The target was the fibronectin type-III domain of human receptor-type tyrosine-protein phosphatase S.

Target sequence: SPKNFKVKMIMKTSVLLSWEFPDNYNSPTPYKIQYNGLTLDVDGRTTKKLITHLKPHTFYNFVLTNRGSSLGGLQQTVTAWTAFN

Starting binder sequence: MSIEEQIEEQFRFPGEDDDPVLRSSRRSLRRRLRRVRARPPRSRREFRAAIAELGRLFRATLQALLAQ

The predicted pose of the binder on its target:
Amino acid sequence: SPKNFKVKMIMKTSVLLSWEFPDNYNSPTPYKIQYNGLTLDVDGRTTKKLITHLKPHTFYNFVLTNRGSSLGGLQQTVTAWTAFN
Amino acid sequence: MSIEEQIEEQFRFPGEDDDPVLRSSRRSLRRRLRRVRARPPRSRREFRAAIAELGRLFRATLQALLAQ
Repeated sequence: SPKNFKVKMIMKTSVLLSWEFPDNYNSPTPYKIQYNGLTLDVDGRTTKKLITHLKPHTFYNFVLTNRGSSLGGLQQTVTAWTAFN
Repeated sequence: MSIEEQIEEQFRFPGEDDDPVLRSSRRSLRRRLRRVRARPPRSRREFRAAIAELGRLFRATLQALLAQ
């Protein structure tokens, strides 16, 4: 699973998220990011995602997991308040 | 709300991060906020110019982070 899931930058309607590849990552697997009841598919070869079209000054909880897996300890979570308008 | 507070509400770099782009951008932001505190904008035009300058810093930072 990916490591070091974190928020790099917060803006009014977007958030830049980042992570690192797992150790021994010979066969990249797809990820997903879930927030606000939505699921966003993410390519397993990437380490960053800009999440857009968010509401200003709103709390979001972002969950990063391997796609296809819904259980286990492979889930990471970060939170952010988007910037005030 | 103060001018500094309005700026900080629009633009944030959360947490500690080793990324050299973020370190550079945090230093630039701190310098610019110090200048605003020392000499606050005296007109709406000056305030909008200060906001626009910081907006450019944040857009450049975002583009640099995405290019990594």

All complexes were modelled, so both the structures and the binding outcomes were predictions rather than measurements.

## Design 1

In the starting binder's helix 3, Phe58 lay against target Met9, while Ile51 made no lasting contact. Ile51→Lys + Phe58→Glu greatly improved predicted binding, and both were carried forward. Glu58 lay against target Met11, and binder Met1, Phe11 and Leu65 gained contacts with target Phe84, Met9 and Lys8, respectively. Removing the ring may have let the binder settle differently, though neither mutation was tested alone.

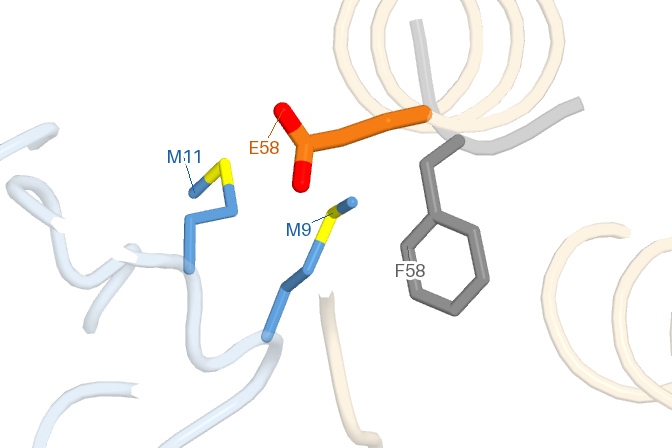
Phe58→Glu near target Met9 and Met11, with the old side chain gray, the new one orange and target residues blue. These views use one predicted model apiece and draw its polar contacts as dashes; a bond that most other predictions lack is treated as absent in the text.

## Design 2

Glu58→Ile + Leu65→Lys changed two helix 3 residues: Glu58 had touched target Met11, and Leu65 target Lys8, Met9 and Leu16. Predicted affinity fell far below the running best. No reliable pose emerged, possibly because a positive charge was ill suited to a hydrophobic patch bordered by lysines.

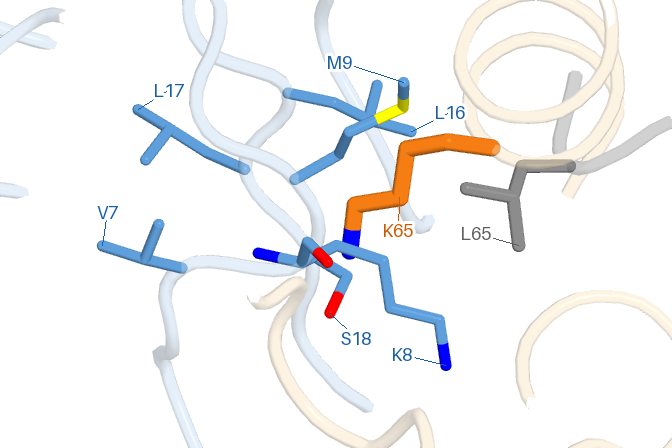
Leu65→Lys laid onto the earlier pose, with target Lys8, Met9 and Leu16.

## Design 3

Binder loop residue Pro14 rested on target Val7, and binder Glu58 on target Met11. Were the binder to take on Pro14→Ser + Glu58→Trp, the predicted result would be a large loss of binding. Ser14 formed a backbone hydrogen bond with target Lys8 and Trp58 spanned target Met9 and Met11, but binder Asp19 and Leu65 stopped packing against Lys8. The bulky indole may have displaced these neighbours.

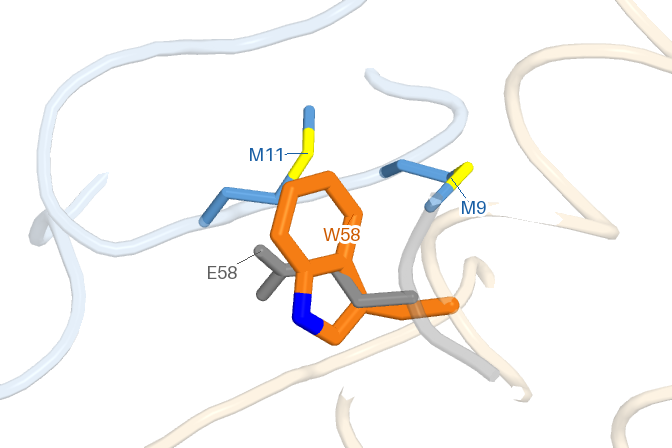
Glu58→Trp beside target Met9 and Met11.

## Design 4

Pro14→Leu + Thr61→Phe replaced the loop's contact with target Val7 and a helix 3 contact with target Met9. The pair sharply worsened modelled binding. Leu14 only grazed target Lys8, and neither Phe61 nor binder Phe11 held Met9. An aromatic ring was perhaps too large for the threonine's place.

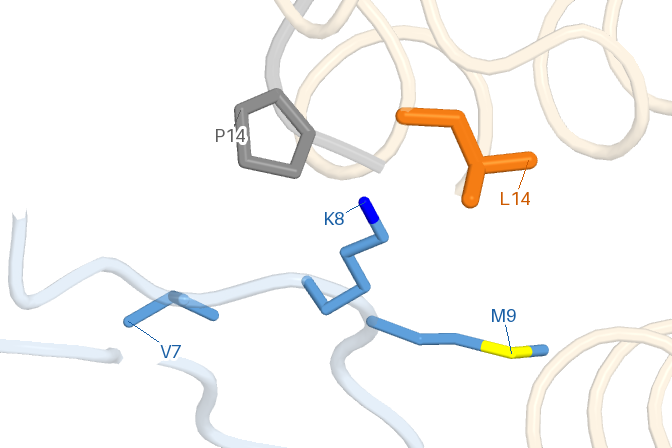
Pro14→Leu with target Val7, Lys8 and Met9.

## Design 5

Pro14→Leu + Phe47→Gln changed the proline on target Val7 and a helix 3 residue with no stable target contact. Predicted affinity increased relative to the running best, and both mutations were kept. Leu14 now met target Met9, while binder Phe13 took over from Arg12 in packing against target Ile10 and gained a backbone hydrogen bond to it. Since design 4 also carried Leu14, its effect probably depended on the accompanying mutation, or was outweighed by it.

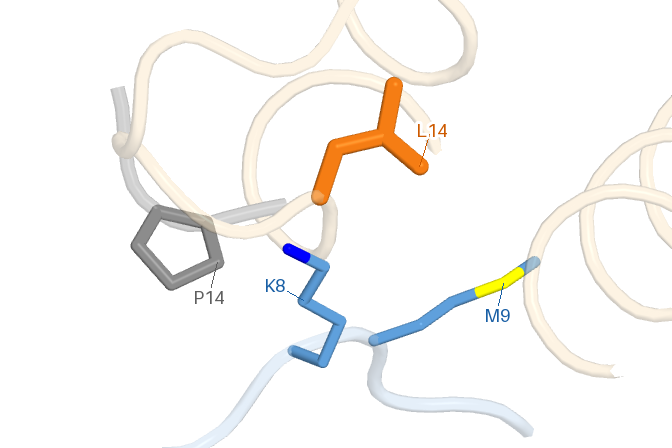
Pro14→Leu near target Lys8 and Met9, with the old binder laid onto the new pose.

## Design 6

Binder Gln6, in helix 1, brushed target Asn85, and binder Glu58 now touched target Met9 and Met11. With Gln6→Tyr + Glu58→Val, the expected result would be much weaker binding. Tyr6 remained marginal, Val58 kept only Met9, and binder Leu22 left target Lys8. A short, branched valine may have lacked the reach for Met11 and suited the helix less well.

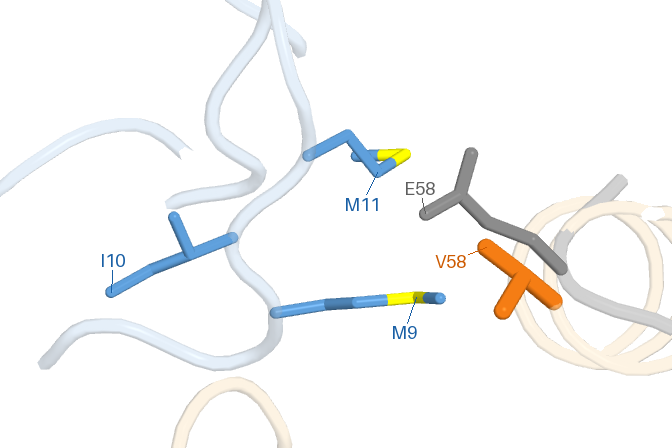
Glu58→Val with target Met9, Ile10 and Met11.

## Design 7

Leu14→Arg + Glu58→Met replaced two residues touching target Met9, the latter also touching target Met11. Together they worsened predicted binding. Arg14 scarcely reached Met9, Met58 lost Met11, and the backbone bonds from binder Phe13 and Gly15 to target Ile10 and Lys8 disappeared. Looser pairing with this target strand was a plausible cause.

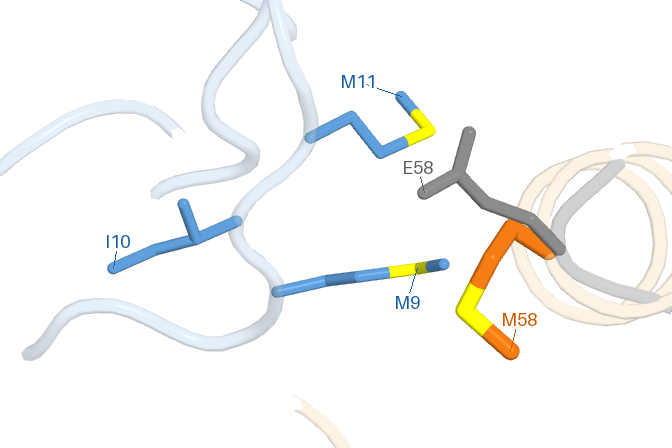
Glu58→Met with target Met9, Ile10 and Met11.

## Design 8

Glu58→Val + Leu65→Trp altered helix 3 where it covered target Met9 and Met11 through Glu58, and target Lys8, Met9 and Leu16 through Leu65. Computed affinity dropped steeply from the running best. The binder could not be placed with confidence. Tryptophan may have overfilled the leucine's site, although Val58 had already appeared in a poorly ranked design.

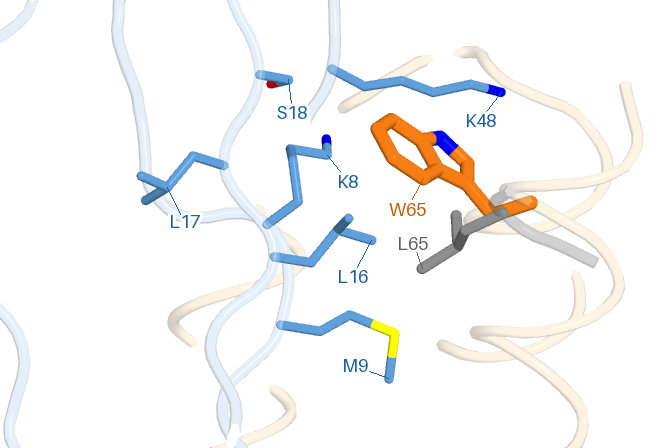
Leu65→Trp among target Lys8, Met9, Leu16 and Lys48.

## Design 9

Binder Glu4, in helix 1, had no persistent target contact. Were the binder to take on Glu4→Ala, predicted binding would be about the same, and the mutation was not kept. Ala4 also stayed off the target, which probably explained the tolerance. Binder Glu9 lost its contact with target Ala83 at little apparent cost.

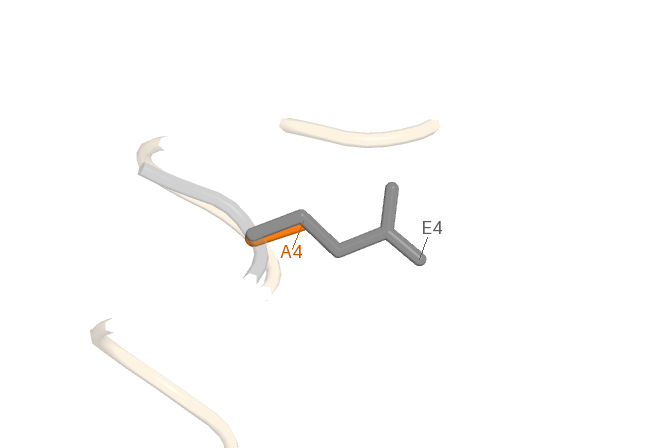
Glu4→Ala, with no target residue close enough to draw.

## Design 10

Binder Phe13 touched target Ile10 and Ala83, while loop residue Asp19 formed a salt bridge with target Lys8. Phe13→Gln + Asp19→Leu made modelled binding far worse. There was no dependable pose to inspect. Losing a negative charge beside Lys8 could have been responsible, but the two mutations were not separated.

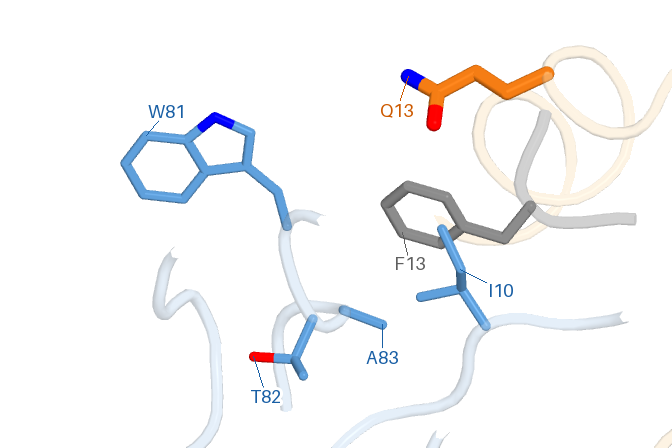
Phe13→Gln laid onto the earlier pose, with target Ile10, Trp81, Thr82 and Ala83.

## Design 11

Leu65→Gln put a polar group where helix 3 met target Lys8, Met9 and Leu16. Predicted affinity decreased greatly relative to the running best. Gln65 retained Lys8, Leu16 and its backbone hydrogen bond to target Lys48, but both it and binder Glu58 lost Met9. With the lysine and tryptophan variants, this suggested a need for a medium-sized hydrophobic side chain.

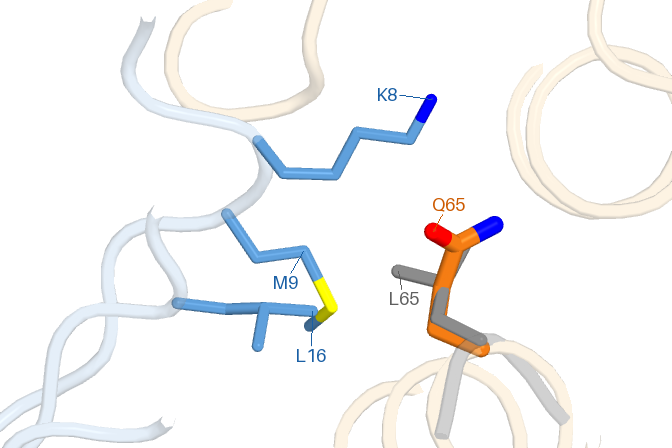
Leu65→Gln against target Lys8, Met9 and Leu16.

## Design 12

Binder Leu22, in helix 2, leaned on target Lys8. Were it shortened by Leu22→Ala, the computed result would be a severe loss of binding. The pose became uncertain. Leucine may have supported the hydrocarbon stem of Lys8, the binder's own fold, or both.

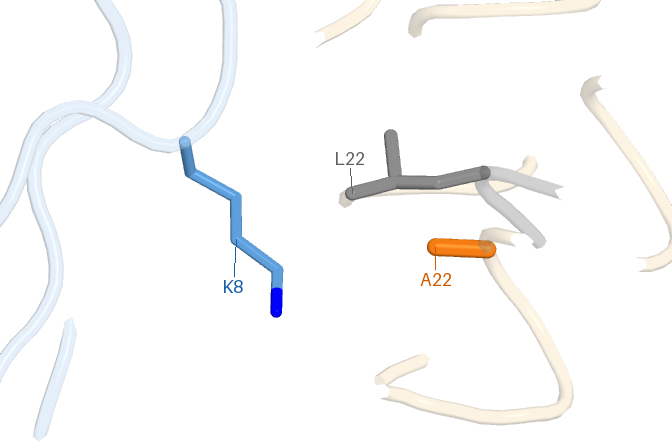
Leu22→Ala laid onto the earlier pose, beside target Lys8.

## Design 13

Phe13→Gly removed the ring at the end of helix 1 that lay against target Ile10 and Ala83. It improved predicted binding and joined the running best. Gly13 preserved the backbone hydrogen bond with Ile10 without the packing, and binder Glu58 lost target Met9. The contacts did not explain the gain, though shedding the ring may have relieved strain.

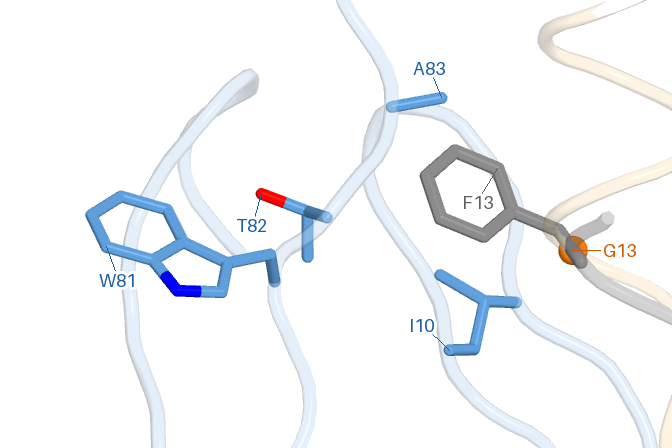
Phe13→Gly with target Ile10, Trp81, Thr82 and Ala83.

## Design 14

Gly13→Ala + Glu58→Gly changed the backbone partner of target Ile10 and a side chain resting on target Met11. Modelled affinity fell far short of the running best. Ala13 kept the bond and added packing with Ile10, but Gly58 hardly reached target Met9 or Met11, and binder Gly15 lost its bond to target Lys8. Glycine within helix 3 may have cost both contact and helical stability.

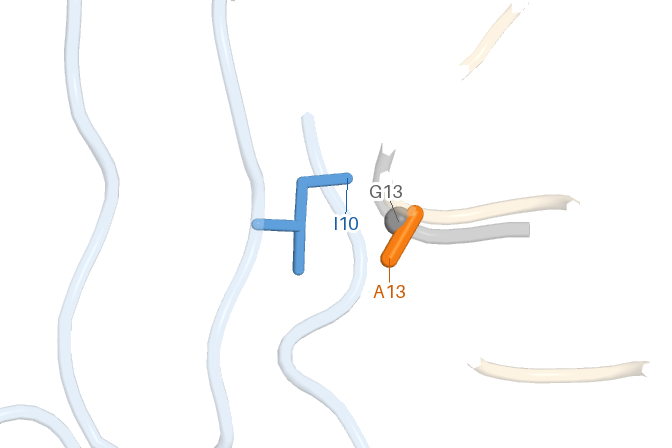
Gly13→Ala beside target Ile10.

## Design 15

Binder Gly13 held target Ile10 through its backbone alone. With Gly13→Asn, the prediction was essentially no change in binding, so glycine stayed. Asn13 maintained the bond and nestled against Ile10, while binder Gln6 and Glu9 picked up target Asn85. The backbone bond seemed to matter more here than added side-chain contact.

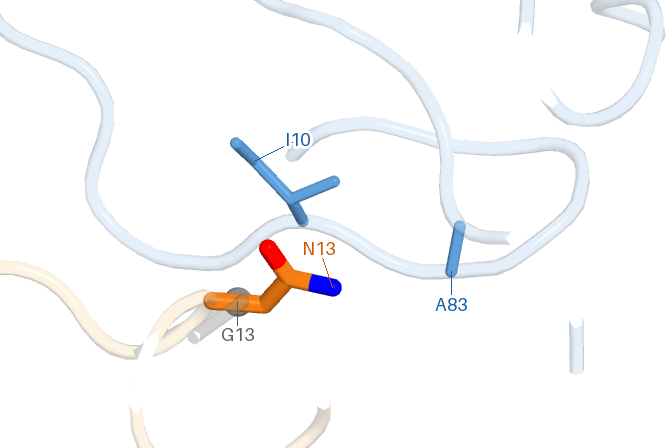
Gly13→Asn near target Ile10 and Ala83.

## Design 16

In binder helix 1, Glu9 touched target Ala83 and Phe84 and hydrogen-bonded to the latter's backbone, while Arg12 no longer had a steady partner. Glu9→Ile + Arg12→Val left predicted binding about the same and was not adopted. Ile9 kept the packing without the hydrogen bond, and Val12 stayed clear of the target. That peripheral bond appeared dispensable.

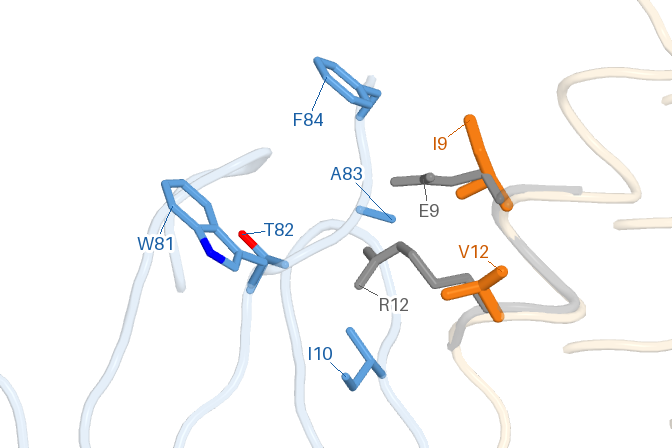
Glu9→Ile + Arg12→Val with target Ile10, Ala83 and Phe84.

## Design 17

Leu66→Glu changed a helix 3 residue whose backbone hydrogen-bonded to target Lys48. Predicted affinity decreased sharply relative to the running best. The binder shifted: Glu66 met target Leu50, binder Asp19 formed a salt bridge with Lys48, and binder Gly15 lost its bond to target Lys8. The leucine side chain may have helped position the helix without itself gripping the target.

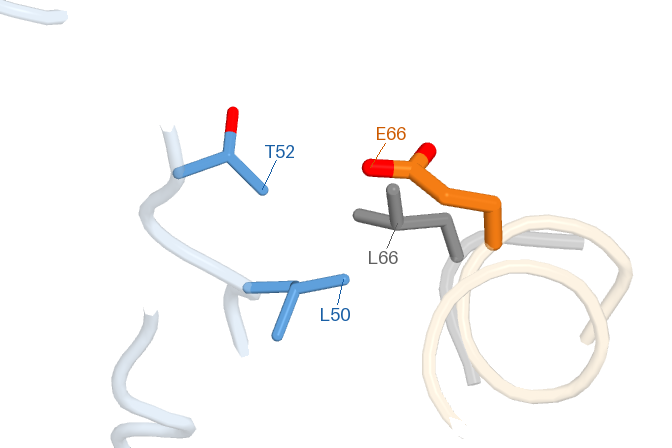
Leu66→Glu near target Leu50 and Thr52, with the old binder laid onto the new pose.

## Design 18

Binder loop residue Asp17 touched target Lys6 and formed a salt bridge with target Lys8, and binder Leu66 bonded to target Lys48. Were the binder to take on Asp17→Trp + Leu66→Gln, a large loss of binding would be expected. Trp17 touched Lys6 and Lys8 without a salt bridge, and Gln66 met target Leu50 in a shifted pose. The resemblance to design 17 suggested that polarity at position 66 contributed, perhaps alongside the lost charge.

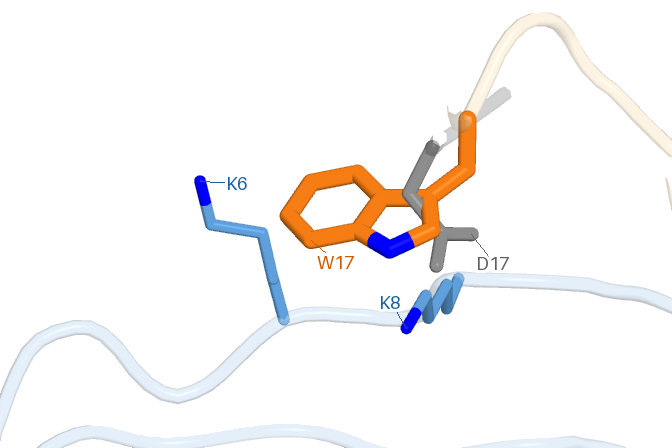
Asp17→Trp near target Lys6 and Lys8, with the old binder laid onto the new pose.

## What the predictions favored

Design 13 ranked best overall, with a confidently modelled interface and far better predicted binding than the start. It carried Phe13→Gly + Pro14→Leu + Phe47→Gln + Ile51→Lys + Phe58→Glu.

Final binder sequence: MSIEEQIEEQFRGLGEDDDPVLRSSRRSLRRRLRRVRARPPRSRREQRAAKAELGRLERATLQALLAQ

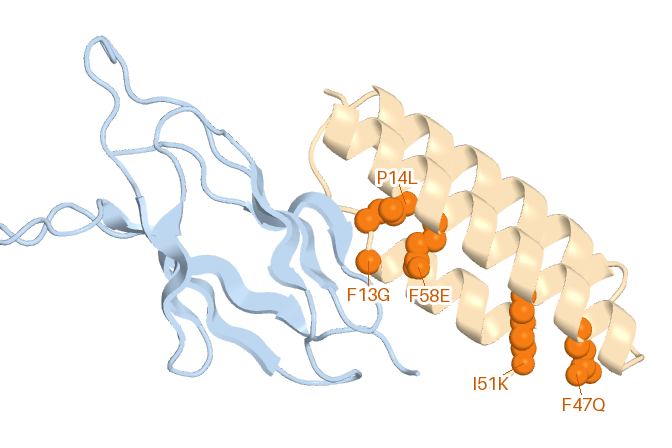
The final complex, with the target pale blue, the binder pale orange and side chains that differ from the start as orange spheres.

The predictions favored covering the target's hydrophobic Met9, Met11, Leu16 and Leu50 with moderately sized side chains: binder Leu14, Thr61, Leu62 and Leu65. Glutamate was preferred at binder position 58, beside Met11, although that position was never changed alone. Around target Lys8, the favored arrangement combined acidic binder Asp17 and Asp19 with hydrophobic Leu22. Backbone hydrogen bonds joined binder Gly13 and Gly15 to target Ile10 and Lys8, and the binder's C-terminal end to target Lys48. Glycine or asparagine suited position 13 better than phenylalanine, while binder positions 4, 9 and 12 tolerated the changes tried.

The clearest things to avoid, each shown by a single mutation, were a polar residue at binder position 65 or 66 and shortening Leu22. Paired mutations argued less directly against aromatic bulk at 58, 61 or 65, and against removing the loop's charges at 17 and 19.